The target was very short patch repair endonuclease: MDIYSSDKRKDIMSKISGKEIKPEIVVRKFLFSQGFRYRKNVKYLPGKPDIVLKKHKVIIFVNGCFWHGHNCKAGKLPSTRKEFWENKIGNTGKRDFKNQAELAGLGWKVIVIWQCELKNKELKSERLQKLVEEIRS

The starting binder was a nanobody, numbered here sequentially along its chain: EVQLVESGGGLVQAGESLRLSCAASGSISSISAMGWYRQPPGKQREGVAAILSNGYAIYAESVKGRFAISKANAKNTVYLQMNSLRPEDTAVYYCKVWDRGRSYWGQGTQVTVSS

Co-folded model of the target and the binder:
């Protein structure tokens, strides 16, 4: 009986559901404070990107480390049902690759921000400053 | 219009390395991305790695940490360094280039990894 895997999935979904400030909101508030504007109607772009800056031709994905398979502590897969989790996270990674490559082929600059990069004040400040540089470069 | 010339494929043993290269030439205007795909025997073609115009690299999960994509300072050439090769990496590897909203494929180069 694999009770850990079921509880792990519930815990992951709880953290994504916004018991804390959602990472994409953190990024959007920062961008607004820096004078950047979002563009409407982004749902038709590959991957339904979290943030689209049409003026700069920039797309920003704000990815959860577990679900998108980031190589960090938060991205570690459960040891139970290993094949199931490897397959599920692997399929997400294939979809991410396809979407990001397609967006690049359409001329977009694609930037990925990982949830772990927004974990504390120091990491968040560093990553968001780098983001401004990436948008303007 | 755009021609892609691939090189570097071959037969190697598991654990060894290979480096693929792909040079784009012809009526090139503005390359937005360059990348590598592969088609394993009896399977559909799948993405391996791509490098975007801003230098950002993306990788298939199965090759992260083993493969590295790069491009030359002189534009129009993309490389794939393949380390710690495994038999499951056996495939025909294809270069793909995106130029001004169009994409172009190379002819493919065979990579065979024996155990």
């Amino acid at each position: 009986m694999d009770i850990y895997s079921s509880d792990k999935r519930k815990d992951i979904m709880s953290k994504i559901s916004g018991k804390e400030i959602k990472p994409e909101i953190v990024v959007r508030k920062f961008l607004f404070s820096q004078g950047f504007r979002y563009r409407k109607n982004v749902k038709y772009l590959p991957g339904k990107p979290d943030i689209v800056l049409k003026k700069h031709k920039v797309i920003i994905f704000v990815n959860g480390c577990f679900w998108h398979g980031h190589n960090c502590k938060a991205g570690k897969l459960p040891s139970t049902r290993k094949e199931f989790w490897e397959n599920k996270i692997g399929n997400t990674g294939k979809r991410d690759f396809k979407n990001q490559a397609e967006l690049a082929g359409l001329g977009w600059k694609v930037i990925v921000i990982w949830q772990c990069e927004l974990k504390n004040k120091e990491l968040k400040s560093e990553r968001l400053q780098k983001l401004v540089e990436e948008i303007r470069s | 219009e755009v021609q892609l010339v691939e090189s570097g494929g071959g037969l190697v043993q598991a654990g060894e390395s290979l480096r693929l290269s792909c040079a784009a030439s012809g009526s090139i205007s503005s390359i937005s991305a360059m990348g590598w795909y592969r088609q394993p025997p009896g399977k559909q073609r799948e993405g391996v790695a791509a490098i975007l115009s801003n230098g950002y690299a993306i990788y298939a999960e199965s090759v992260k940490g083993r493969f590295a994509i790069s491009k030359a300072n002189a534009k129009n050439t993309v490389y794939l360094q393949m380390n710690s090769l495994r038999p499951e990496d056996t495939a025909v590897y294809y270069c793909k280039v995106w130029d001004r909203g169009r994409s172009y494929w190379g002819q493919g180069t065979q990579v065979t990894v024996s155990s």

All structures and binding outcomes described here were predicted by computation, and none was measured.

The first mutant carried W98L in CDR3, where the binder's Trp98 lay against Ala101 and Gly105 of a target helix. This change was predicted to worsen binding greatly relative to the starting design, which remained the incumbent. No reliable binding mode emerged. Such small target residues probably left a shallow patch that a broad indole ring could cover and leucine could not.

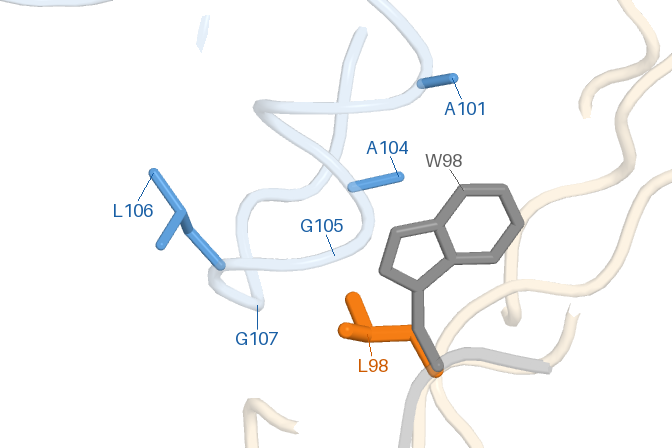
W98L is overlaid on the incumbent's pose, with the old side chain gray, the new one orange, and target residues including Ala101 and Gly105 blue. These views use one predicted model apiece and draw its polar contacts as dashes; the text goes by what most predictions agree on, which may be fewer bonds.

S32Y altered a CDR1 serine that hydrogen-bonded to the backbone of target Ala104. With it in place, the binder was predicted to underperform the incumbent. The mutant could not be placed with confidence, perhaps because tyrosine was too bulky for a site so near the target's main chain.

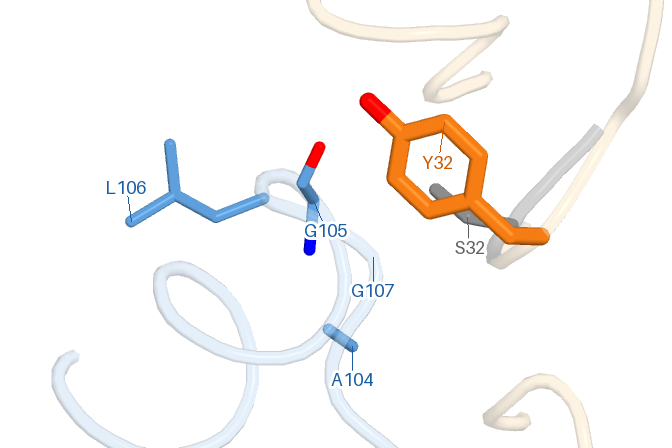
S32Y is overlaid on the incumbent's pose beside target Ala104, Gly105, Leu106 and Gly107.

N54S shortened a CDR2 residue that rested on target Lys109. When binding was computed, the mutant bound about as strongly as the incumbent, which was retained. Serine still touched Lys109, suggesting that this contact did not require the asparagine amide.

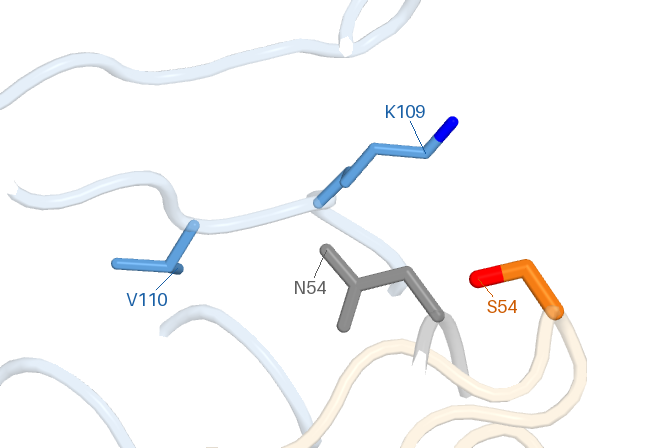
N54S is shown with target Lys109 and Val110.

Y59K/W98E introduced charges at the binder's Tyr59, which grazed target Phe97 from CDR2, and at Trp98, which covered target Ala101 and Gly105. If both changes were made, binding was expected to be far poorer. No dependable complex was obtained. Glutamate would have faced a patch offering no compensating charge, although its effect was not separated from that of Y59K.

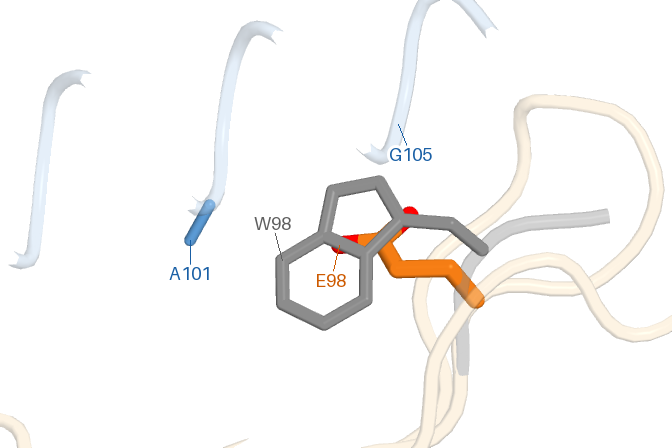
W98E is shown with target Ala101 and Gly105.

N54D/W98F changed the binder residues touching target Lys109 and the target's Ala101–Gly105 patch, respectively. In the prediction, the pair rendered the binder less potent than the incumbent, and its position was uncertain. The loss was smaller than with W98L, which hinted that an aromatic ring partly stood in for tryptophan, though the aspartate might also have mattered.

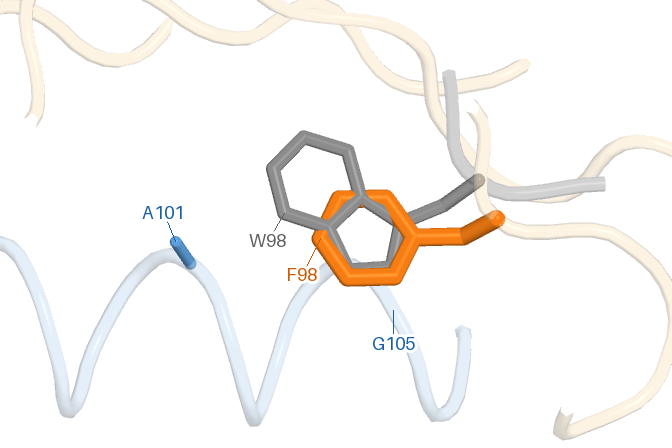
W98F is shown beside target Ala101 and Gly105.

W98I put a β-branched side chain in place of the indole lying on target Ala101 and Gly105. This change worsened predicted binding severely and yielded no convincing pose. Like leucine, isoleucine retained hydrophobicity but presumably lacked the reach and flat face of tryptophan.

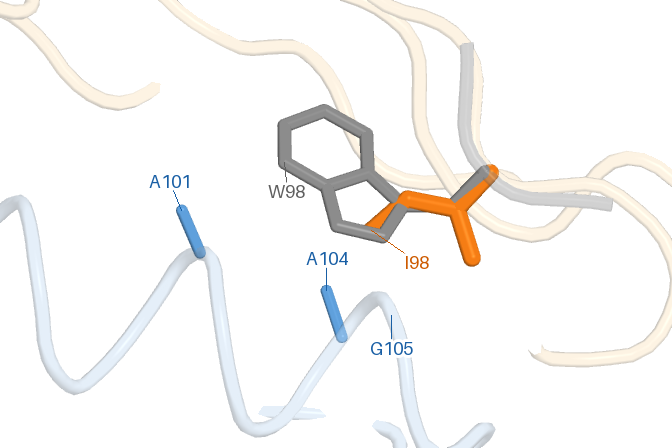
W98I is overlaid on the incumbent's pose near target Ala101, Ala104 and Gly105.

L52M/I58Y altered CDR2, where Leu52 touched target Ala104 and Val110, and Ile58 touched target Phe97, Gln100 and Ala101. With both in place, the binder was predicted to outperform the incumbent by a wide margin, and it became the new incumbent. Met52 extended across target Ala104, Gly107, Trp108 and Lys109, while Tyr58 met target Ala104 and Val110 and hydrogen-bonded to the latter's backbone. Elsewhere, binder Ala33 gained contact with target Ala104, and framework Glu46 formed a salt bridge with target Lys94. Flexible methionine may have followed the surface beyond the helix better than leucine, but this mutant could not apportion the gain between the changes.

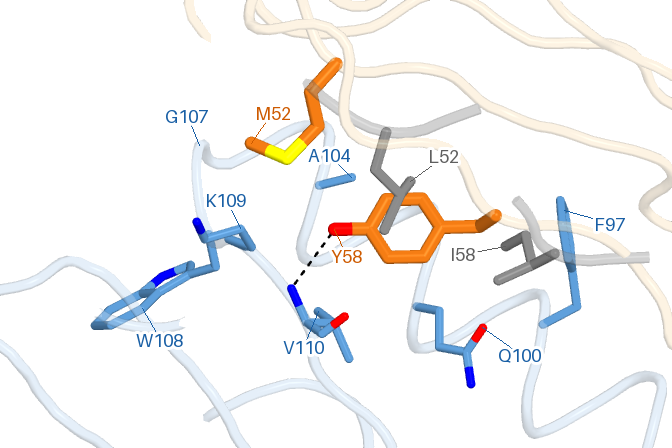
L52M/I58Y is shown with target Phe97, Gln100, Ala104 and Gly107 through Val110.

A33E/Y56S changed Ala33 of CDR1, which sat against target Ala104, and Tyr56 of CDR2, which now leaned on target Lys109. In the computed comparison, the mutant bound far less strongly than the incumbent. It had no well-defined pose. Crowding a charge against the helix and removing a ring from the lysine were both plausible causes.

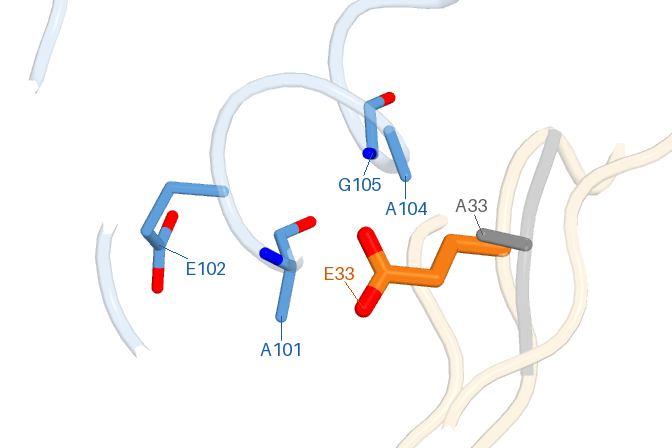
A33E is overlaid on the incumbent's pose near target Ala101, Glu102, Ala104 and Gly105.

A33Q/Y59H replaced the same binder alanine next to target Ala104, along with the tyrosine that brushed target Phe97. If these changes were made, predicted binding was much poorer, and no trustworthy contacts could be assigned. Because glutamine is neutral, the result suggested that size alone could be a problem at binder position 33, although His59 might have contributed.

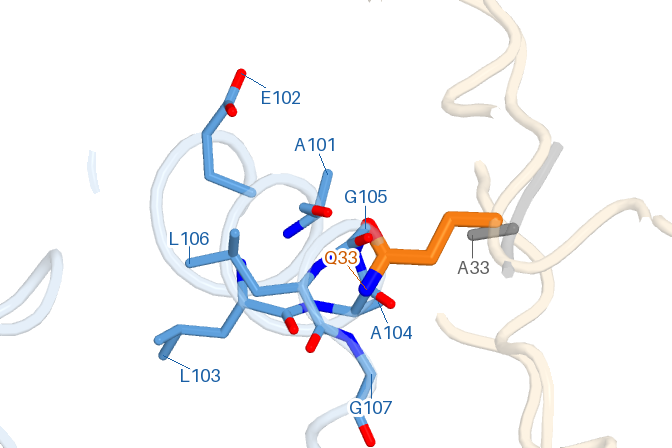
A33Q is overlaid on the incumbent's pose beside target Ala101 through Gly107.

A50R/K96R placed arginines at binder Ala50, which lightly touched target Phe97 and Ala101, and binder Lys96, which made no persistent target contact. The pair was expected to render the binder far less potent than the incumbent. The complex was left unresolved. A long, charged side chain at position 50 probably had little room against the helix, but K96R was not tested separately.

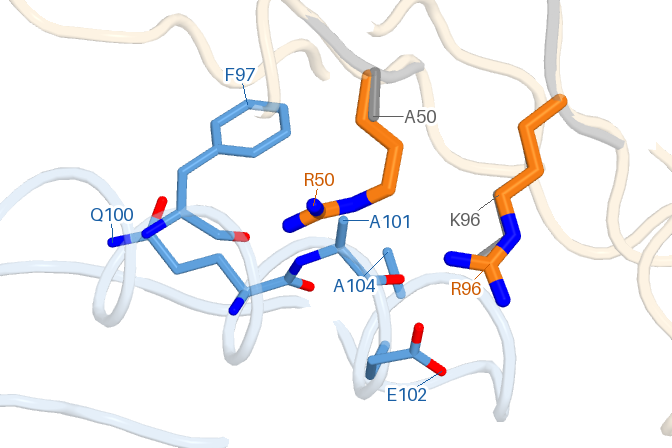
A50R/K96R is overlaid on the incumbent's pose near target Phe97, Gln100, Ala101 and Ala104.

Y56W/R100G enlarged the binder's ring on target Lys109 and removed a CDR3 arginine that had no lasting target contact. This combination improved predicted binding, and both changes passed into the incumbent. Trp56 stayed on target Lys109, reached target Ile111 and Glu134, and hydrogen-bonded to the backbone of target Val110. Wider coverage of this strand was a likely explanation. Gly100 formed no consistent contact, though an indirect effect through CDR3 remained possible.

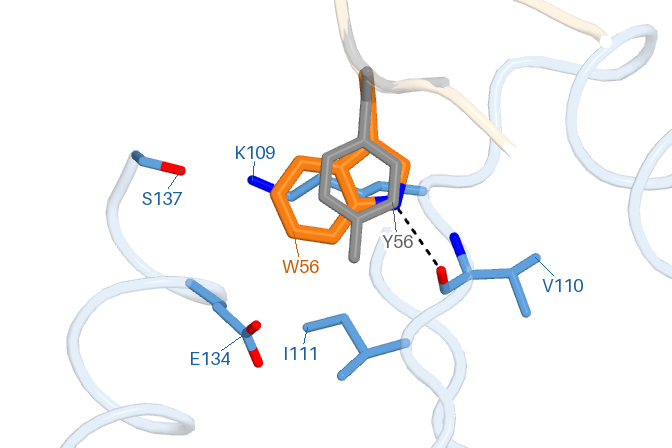
Y56W is shown with target Lys109, Val110, Ile111 and Glu134.

W56S/W98T put small polar residues in place of the binder's Trp56, which engaged target Lys109 through Ile111 and Glu134, and Trp98, which lay on target Ala101 and Gly105. With these in place, the binder was predicted to fall far short of the incumbent. No credible pose was found, presumably because so much aromatic packing surface had been removed.

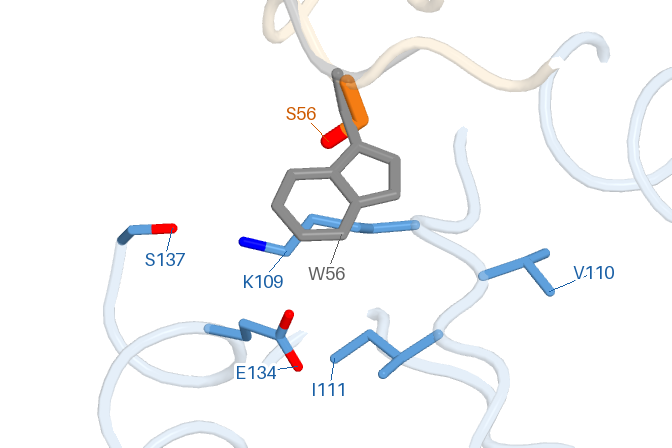
W56S is overlaid on the incumbent's pose near target Lys109, Val110, Ile111 and Glu134.

Y58I restored the binder's original residue where tyrosine now touched target Gln100, Ala104 and Val110 and hydrogen-bonded to the Val110 backbone. When binding was modelled, the mutant bound more strongly than the incumbent and replaced it. Ile58 returned to target Phe97, Gln100 and Ala101, while the salt bridge between binder Glu46 and target Lys94 was lost. Nonpolar packing on the helix apparently outweighed these polar contacts. The result also pointed to Met52 as the source of the gain from L52M/I58Y, although the background had since changed.

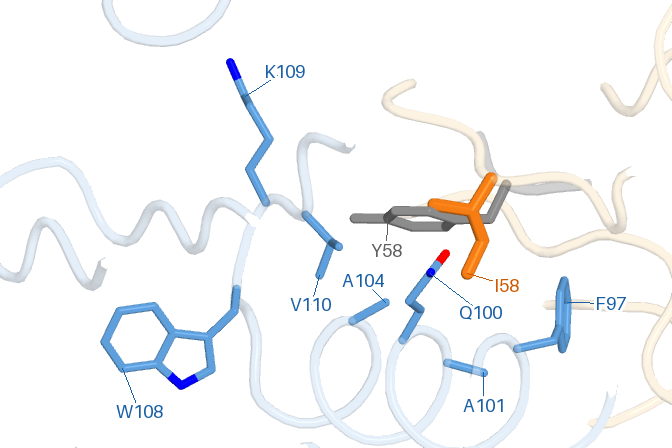
Y58I is shown with target residues including Phe97, Gln100, Ala101 and Val110.

M52V/I58H changed the binder's Met52, which spanned target Ala104 and Gly107 through Lys109, and Ile58, which rested on target Phe97, Gln100 and Ala101. If both were replaced, binding was expected to be much weaker. Val52 reached only target Ala104 and Gly107, and His58 left the helix for target Val110. Valine seemed too short and histidine too polar, though either change could have dominated.

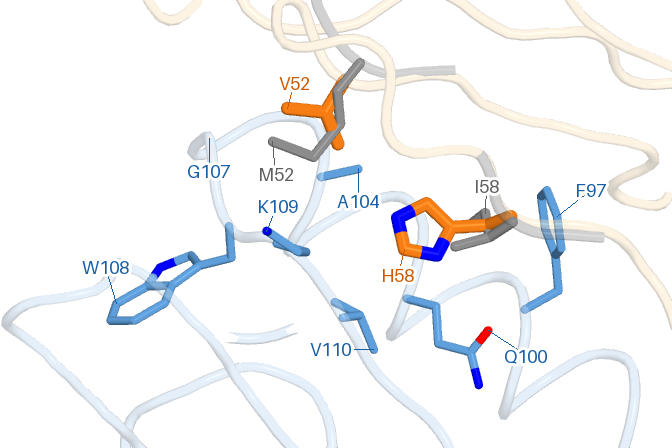
M52V/I58H is shown with target Phe97, Gln100, Ala104 and Gly107 through Val110.

S32W/M52Y introduced rings at binder Ser32, by then hydrogen-bonded to the backbone of target Gly105, and binder Met52, which lay along target Ala104 and Gly107 through Lys109. The changes rendered the binder far less potent than the incumbent in the prediction. Its placement was unreliable, possibly because rigid, bulky side chains could not fit around the end of the target helix.

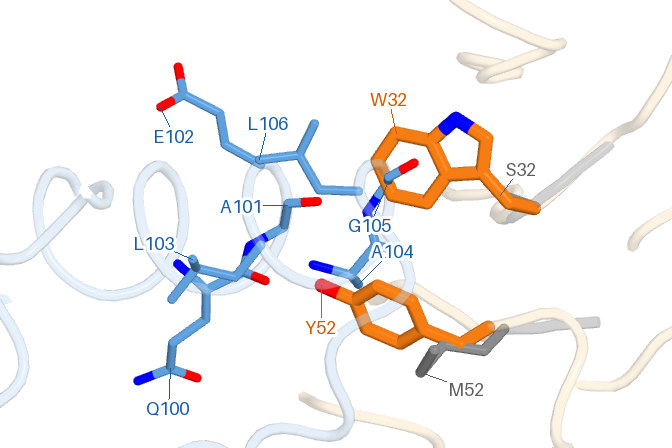
S32W/M52Y is overlaid on the incumbent's pose beside target Gln100 through Leu106.

I28T/W56Y altered Ile28 of CDR1, which had no stable target contact, and the binder tryptophan covering target Lys109, Ile111 and Glu134. This pair worsened predicted binding sharply. Tyr56 touched target Val110 and kept the hydrogen bond to its backbone, but lost the tryptophan's other partners. The hydrogen bond thus seemed insufficient without broad packing, although I28T might also have disturbed CDR1.

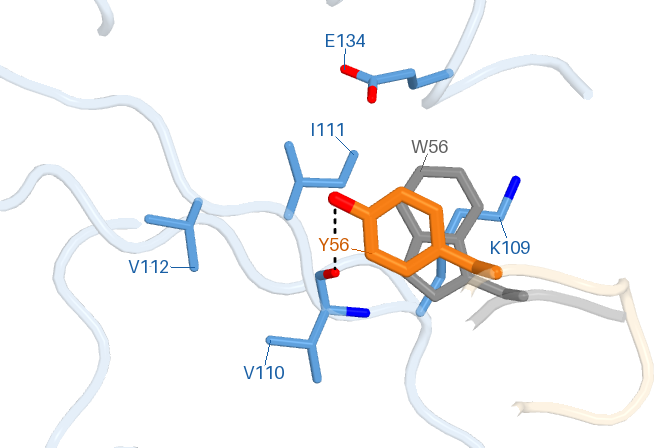
W56Y is shown with target Lys109 through Val112 and Glu134.

Y59F/W98M removed the hydroxyl from the binder tyrosine skimming target Phe97 and replaced the indole on target Ala101 and Gly105. With both in place, the binder was predicted to underperform the incumbent greatly, and no clear binding mode appeared. The conservative Y59F was the less likely cause, since other nonaromatic residues at position 98 had fared similarly.

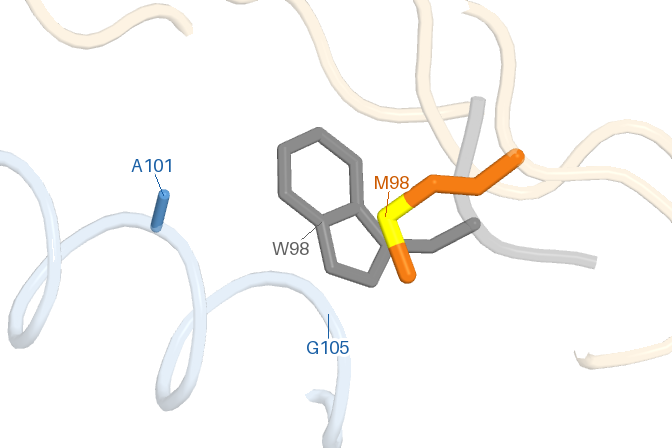
W98M is shown with target Ala101 and Gly105.

A33V/W56A enlarged the binder alanine facing target Ala104 and truncated the tryptophan on target Lys109, Ile111 and Glu134. As computed, the mutant bound far less strongly than the incumbent, and its contacts could not be established. Loss of the indole might have sufficed, so the cost of valine remained unknown.

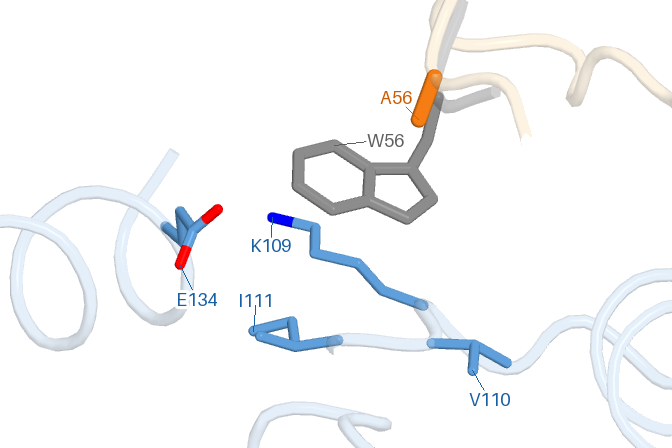
W56A is shown with target Lys109, Val110, Ile111 and Glu134.

The best design overall carried L52M/Y56W/R100G, had a confidently modelled interface, and was predicted to bind far better than the starting nanobody. Its sequence was: EVQLVESGGGLVQAGESLRLSCAASGSISSISAMGWYRQPPGKQREGVAAIMSNGWAIYAESVKGRFAISKANAKNTVYLQMNSLRPEDTAVYYCKVWDGGRSYWGQGTQVTVSS

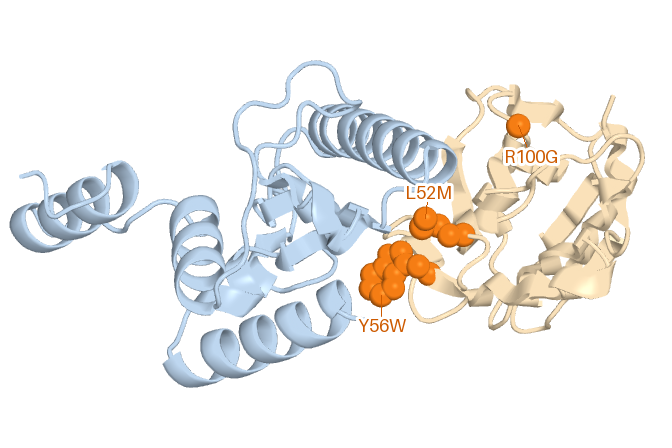
The final complex is shown with the target pale blue, the binder pale orange, and side chains that differ from the start as orange spheres.

The predictions favored a binder that packed closely against both the target helix from Phe97 to Gly105 and the following strand. On the helix, they favored tryptophan at binder position 98 over target Ala101 and Gly105, and isoleucine at 58 against target Phe97, Gln100 and Ala101. Beyond it, they favored a long, flexible methionine at binder position 52 and a broad tryptophan at 56 across target Lys109, Ile111 and Glu134. Small residues appeared best at binder positions 32, 33 and 50, whereas 54 accepted asparagine or serine. Framework Tyr37, Glu46 and Glu61 added contacts with target Phe97, Lys94 and Trp114, respectively, but were not varied. Although much of the evidence came from paired changes, the predictions argued against shrinking either tryptophan, placing bulk or charge close to the helix, or trading its nonpolar packing for polar contacts.